User: The target is a carbon monoxide dehydrogenase sequence from Chloroflexota, possibly a single domain: MTIRNPSVIWFRYLGGHGYGDITRNATGMKINGSYKLPADPETVWAILLDPDALAKSIPGAQSFTPAGDDAYEVDLSVGVAAIRGNYSGRVEVTDQQPTSSFRLLVEGKGAKGAVNGSALFTLSQGKPGETVVDVEGGGEVAGLFSRVGQRLLGGVAKLLMKQFFGGMKKQVQARVEAAAG

The starting binder is a nanobody: EVQLVESGGGLVEAGGSLRLSCVASGLTSSIKAMAWFRQVPGQEREFVSHIWWSSGSTYYADSVKGRFTISRDNAKNAMYLQMNELKPDDTAVYYCAAARDALDTDDIEVLMEFWGQGTQVTVSS

Here is the predicted structure of the unmutated complex.
Amino acid sequence: MTIRNPSVIWFRYLGGHGYGDITRNATGMKINGSYKLPADPETVWAILLDPDALAKSIPGAQSFTPAGDDAYEVDLSVGVAAIRGNYSGRVEVTDQQPTSSFRLLVEGKGAKGAVNGSALFTLSQGKPGETVVDVEGGGEVAGLFSRVGQRLLGGVAKLLMKQFFGGMKKQVQARVEAAAG
Amino acid sequence: EVQLVESGGGLVEAGGSLRLSCVASGLTSSIKAMAWFRQVPGQEREFVSHIWWSSGSTYYADSVKGRFTISRDNAKNAMYLQMNELKPDDTAVYYCAAARDALDTDDIEVLMEFWGQGTQVTVSS
């Protein structure tokens, strides 16, 4: 099955700018990327959905706490330029098609503003022993983040995804090594 | 908490030279990179050059290679852009920018956290 509406998001911006209110100046952004991981799709699937691997791969993760079925509360300390700061938020995995695709829903809030979004992750066979993971998605940002242009926000998102998949590659390598020994 | 002040812009004839300066103040020990960008009204901001602060390694946009030279003076917390063989196409507002991150990226602009107000460079012909 194909995910037909990858831009569906909804959100709720958790208050935190003084009054705890939902603020308004949202700016949309799009992201995409393609990443290679050194294992077959079944192995990569298991690791991408493993909470321990996720916690170790998310840039700046300080805590990663179960909050229901396939959902997590997250505290982050992000060290990237325009979005540098501390964030709290929620990550949820939905629309799973085992070994093929899933959707990640993200919301977060910090002193500079709020973000919500979703991304479709699609796995396919690369070379033998290799999986290609394609990511496509987008989101909305609010607060001070609305001053940052769409192209620049996309560049930041791409940098964070590169860091995430770098961490995931280490997790895949560790799992493959442990299975061999 | 880093402030950047550009100077050195102005009007110059094609083929001429200008030297731009950018002085950083505030929490300057946090700076990992500085860069020059330029913008023509109605167009996206364009990368010109950057320098990694610790190593002194430099990078240039293809459009300015061989004509522009970026340099730094760590003691003065200053960055310079020597612009030679100026062309009408170099006319723009030039911005100084600084980053606290040393992350590897294809787009150095994503690291730039602090920006100056810009200085106008106009090249007549």

Where do they meet?

Expert: The target's site combines a helical stretch, from Arg151 to Gln163, with a loop carrying Val80, Ala81, Ala82 and Arg84. It offers nonpolar side chains flanked by positive charges. The binder meets it mainly through CDR3, while framework Glu44 forms a salt bridge with target Arg151. Numbering runs sequentially along each chain rather than following an antibody scheme.

All structures here, and the effects of each swap, are inferred from computer predictions rather than measured. Each variant is compared with the reference, the best design so far.

User: In the binder's CDR3, Asp101 forms a salt bridge with target Arg84, Glu109 pairs with Arg151 and rests on Leu152, and Val110 sits against Gly155 and Val156. D101I, E109R and V110S together: good idea or bad idea for binding?

Expert: Bad idea; predicted binding drops, and the variant has no reliable pose. Removing acids, putting a positive charge near target Arg151 and making a nonpolar contact polar could all hurt, but their shares cannot be separated.

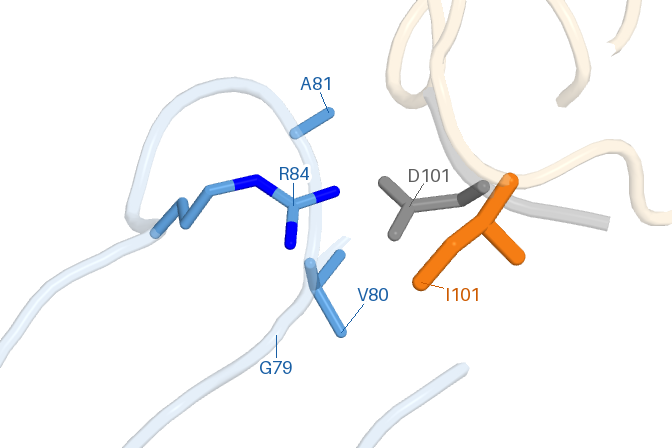
D101I laid onto the reference pose near target Val80, Ala81 and Arg84, with the old side chain gray, the new one orange and target residues blue. In every panel, a dashed line is a polar contact in that particular model; the text goes by what most predictions agree on, which may be fewer bonds.

User: CDR3's Glu113 lies against target Ala81 and forms a salt bridge with Arg84. Is E113G deleterious to binding?

Expert: No, it is predicted to be neutral, and the reference stays. Glycine cannot keep the salt bridge, so that pairing may be dispensable here, though the variant's pose is too uncertain to confirm this.

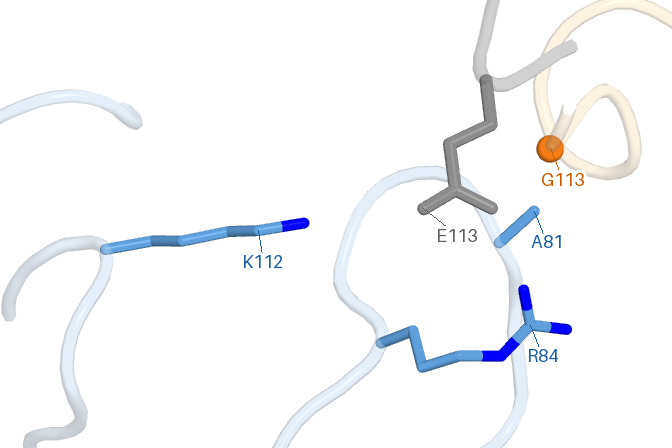
E113G with target Ala81 and Arg84.

User: Leu111, also in CDR3, only grazes target Ala81 and Leu159. How does L111W alter the way the binder recognises the target?

Expert: Predicted recognition worsens, with no dependable placement of the binder. Tryptophan's large ring may be too bulky for this spot beside the target's loop and helix.

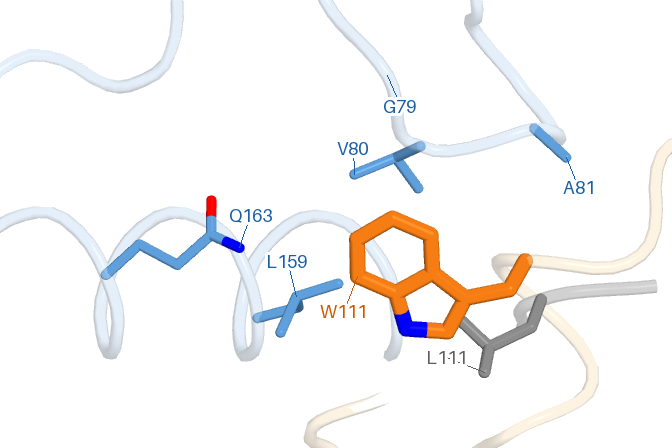
L111W with target Val80, Ala81, Leu159 and Gln163.

User: CDR3's Asp104 just brushes target Leu159 and Lys162. Is D104K a good idea or a bad one?

Expert: Neither, really. Predicted binding holds steady, so the swap is not kept. Lysine brushes the same residues, and the tolerance of a charge reversal suggests that this position is peripheral.

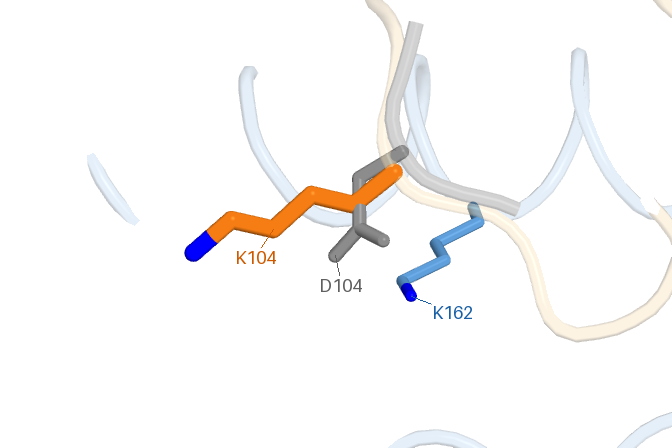
D104K with target Lys162.

User: Binder Leu103, in CDR3, rests on target Leu159, Asp104 is at the edge, and Val110 meets Gly155 and Val156. Is combining L103V, D104G and V110Q deleterious?

Expert: Yes, it is predicted to be, and no convincing pose emerges. Valine has less reach, glycine loosens the backbone, and glutamine brings a polar group to a nonpolar surface. Any of these could be responsible.

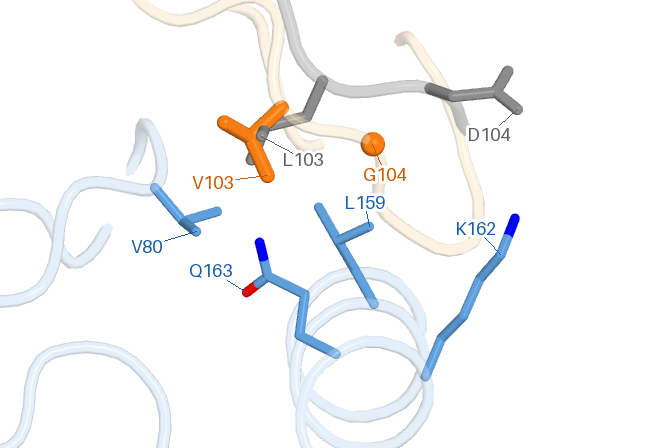
L103V and D104G laid onto the reference pose near target Val80, Leu159, Lys162 and Gln163.

User: How does D101Y alone, replacing the binder aspartate paired with target Arg84, alter recognition?

Expert: Recognition worsens in the prediction, and the pose is uncertain. Tyrosine is bulkier and cannot form the salt bridge. Both variants lacking Asp101 fare worse, consistent with a small acid suiting this position in the starting design.

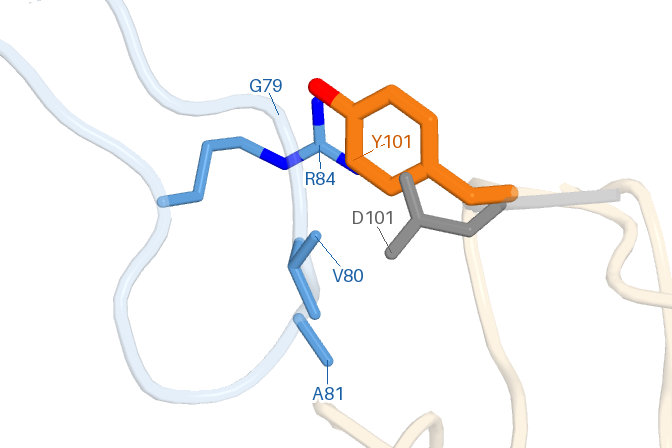
D101Y laid onto the reference pose near target Val80, Ala81 and Arg84.

User: In CDR3, Asp104 skims target Leu159 and Lys162, Asp107 pairs with Arg151, and Val110 lies on Gly155 and Val156. D104K, D107E and V110I: good idea or bad?

Expert: Good idea; predicted affinity rises sharply, and this variant becomes the reference. Binder Lys104 stays peripheral. Glu107 keeps the salt bridge and also lies against target Arg151 and Leu152. Ile110 nestles among target Val80, Leu152, Val156 and Leu159, and its backbone hydrogen-bonds to the backbone of Ala81 and Ala82.

The slightly longer side chains at 107 and 110 probably fill the site better, though this variant alone cannot assign the credit.

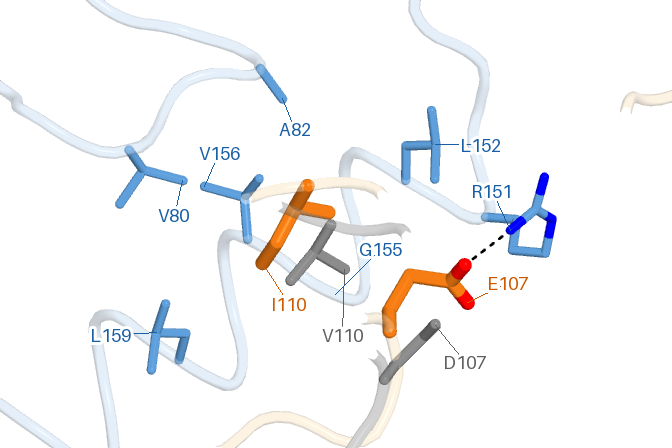
V110I and D107E with target Val80, Ala82, Arg151, Leu152, Val156 and Leu159.

User: Binder Leu103 still rests on target Leu159. Is L103P deleterious?

Expert: Yes, severely so in the prediction, which no longer settles on a pose. Proline shortens the side chain and restricts the backbone, which may disturb the shape CDR3 takes in this reference.

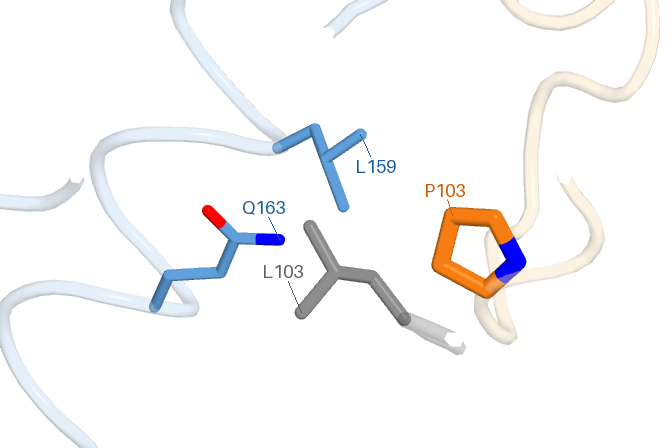
L103P with target Leu159 and Gln163.

User: Ala33, in the binder's CDR1, makes no consistent contact with the target. How does A33L alter recognition?

Expert: Predicted recognition improves, and Leu33 joins the reference. It makes no consistent contact either, so the interface doesn't explain the gain. It might support CDR3 from within the nanobody, but that is conjecture.

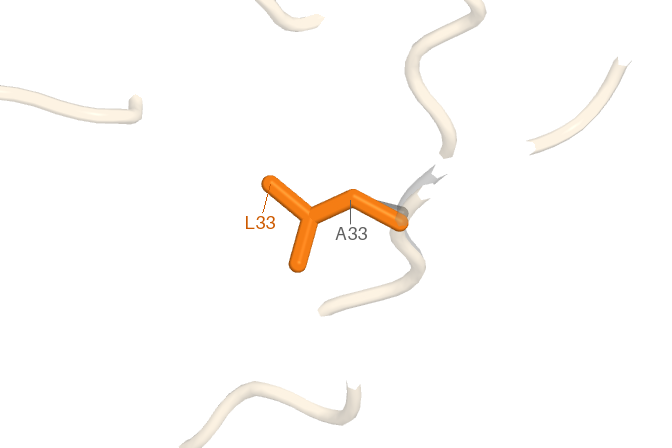
A33L, with no target residue near enough to be drawn.

User: Binder Glu107 lies along target Arg151 and Leu152 and is salt-bridged to the arginine. Is going back with E107D a good or bad idea?

Expert: Bad idea; computed binding drops steeply, and the pose becomes unreliable. Aspartate has the same charge but is a carbon shorter, so glutamate's reach and packing probably matter. Glu107 stays.

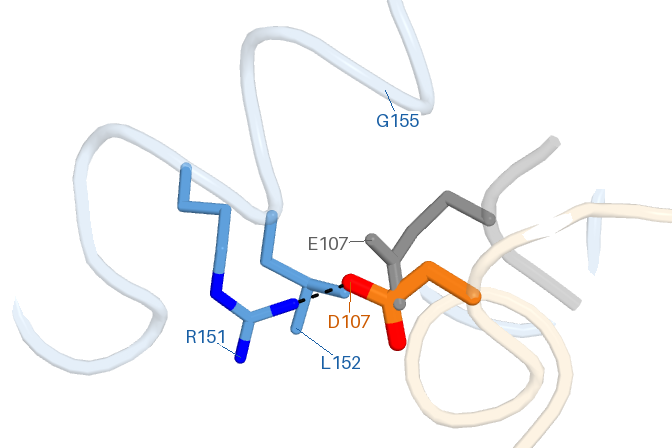
E107D with target Arg151, Leu152 and Gly155.

User: Binder Ile110 contacts target Val80, Ala82, Leu152, Val156 and Leu159, with backbone hydrogen bonds to the target loop. Is I110V deleterious?

Expert: Yes, predicted binding is far weaker, with no trustworthy pose. Valine is just one carbon smaller, but that seems to leave the space between loop and helix underfilled. The swaps at 107 and 110 now each look necessary to this reference.

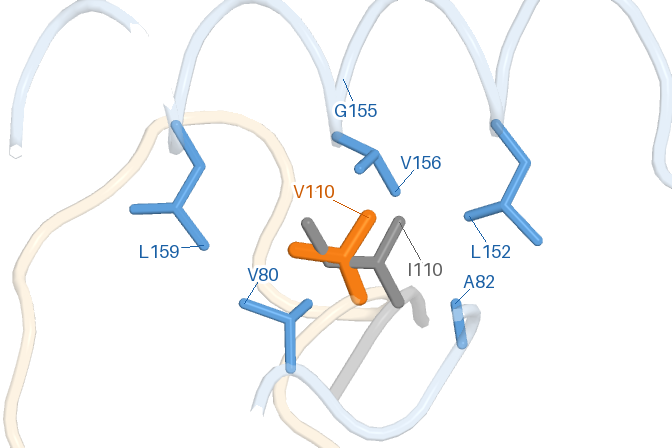
I110V with target Val80, Ala82, Leu152, Val156 and Leu159.

User: Binder Leu111 still makes only glancing contact with target Ala81 and Leu159. How does L111I alter recognition?

Expert: Modelled recognition is essentially unchanged, so Leu111 stays. Isoleucine grazes the same residues. Given the tryptophan result, size may matter more here than branching.

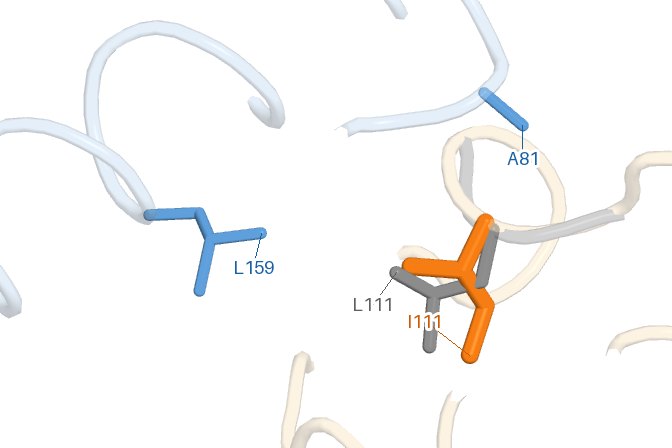
L111I with target Ala81 and Leu159.

User: In the current reference, binder Leu103 only skims target Leu159 and Gln163. L103P here: good idea or bad idea?

Expert: Good idea; predicted affinity rises, and Pro103 enters the reference. Its ring now sits against target Leu159. The same swap fared far worse earlier, and the only sequence difference between those backgrounds is A33L. Perhaps Leu33 shifts CDR3 into a shape that proline can stabilise, though the contacts don't establish this.

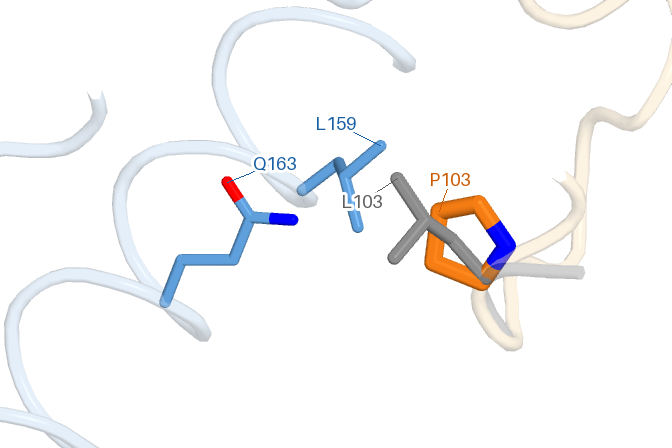
L103P with target Leu159 and Gln163.

User: Binder Ile110 keeps its place between the target's Val80 loop and the helix bearing Leu152, Val156 and Leu159. Is I110L deleterious?

Expert: Yes, the predicted loss is large, and the binder has no clear placement. Leucine matches isoleucine in size but branches farther from the backbone. Since valine also fares badly, the site seems to need both isoleucine's volume and its shape.

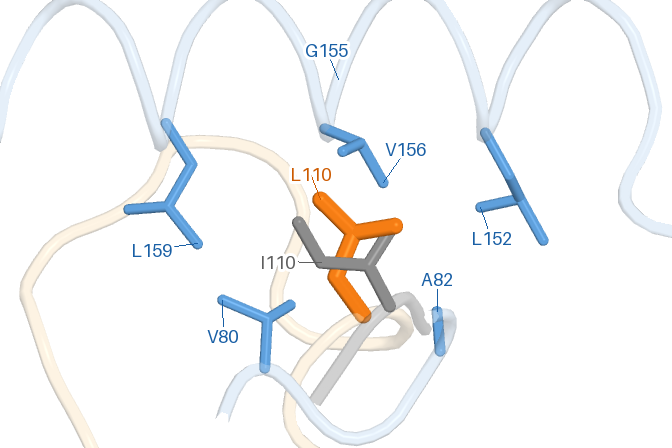
I110L with target Val80, Ala82, Leu152, Val156 and Leu159.

User: In CDR3, Lys104 brushes target Leu159 and Lys162, Asp106 forms a salt bridge with Lys158, and Ile110 fills the nonpolar patch. How do K104Y, D106Q and I110W alter recognition?

Expert: Predicted recognition worsens greatly, leaving no credible pose. Tryptophan may overcrowd position 110, and glutamine gives up the charge paired with target Lys158. Neither those swaps nor the tyrosine can be singled out.

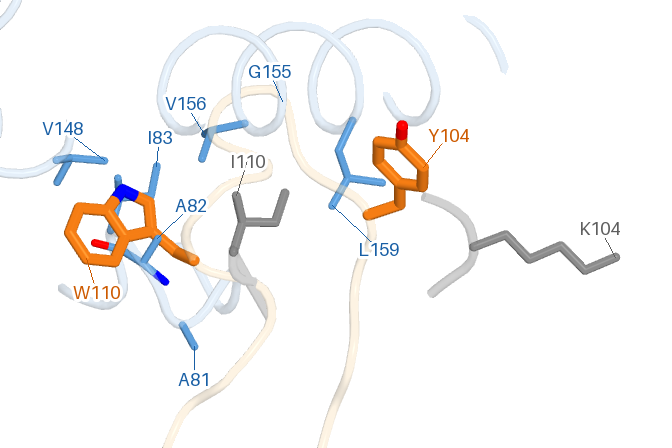
I110W and K104Y laid onto the reference pose near target Ala81, Ala82, Val156 and Leu159.

User: Which design comes out best overall?

Expert: The one carrying A33L, L103P, D104K, D107E and V110I: EVQLVESGGGLVEAGGSLRLSCVASGLTSSIKLMAWFRQVPGQEREFVSHIWWSSGSTYYADSVKGRFTISRDNAKNAMYLQMNELKPDDTAVYYCAAARDAPKTDEIEILMEFWGQGTQVTVSS

It is predicted to bind far better than the start, and its modelled interface is confident.

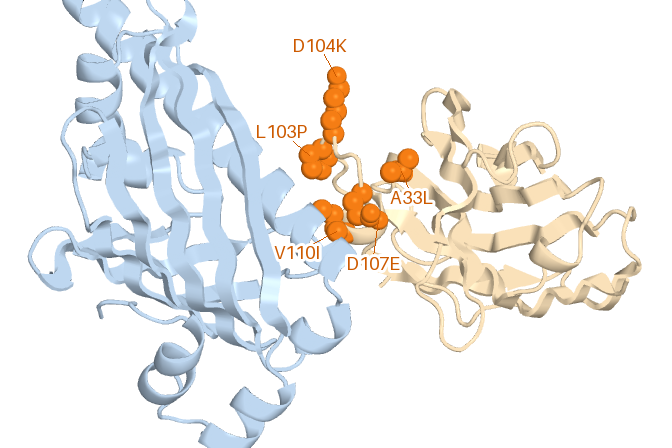
The whole final complex, with the target pale blue, the binder pale orange and the side chains that differ from the start as orange spheres.

User: What does this target want from a binder?

Expert: The predictions favor a closely fitted nonpolar anchor surrounded by acids. The anchor is binder Ile110, set among target Val80, Ala82, Leu152, Val156 and Leu159, with its backbone bonded to the target loop.

Target Arg151 pairs with binder Glu44, Glu107 and Glu109, and takes a hydrogen bond from the backbone of framework Arg45. Position 107 needs glutamate's length. Binder Asp106 pairs with target Lys158 and Glu113 with Arg84, although neither is shown to be essential, and binder Arg100 remains near Arg84 despite their like charges.

Pro103 suits the contact with target Leu159, but is favored only with Leu33 present. Binder position 104 tolerates either charge in the starting design, and 111 accepts leucine or isoleucine.

The predictions argue against smaller or differently branched residues at 110, aspartate at 107, tryptophan at 111 and tyrosine in place of Asp101. They also favor rechecking a swap when the surrounding sequence changes, because its effect can reverse.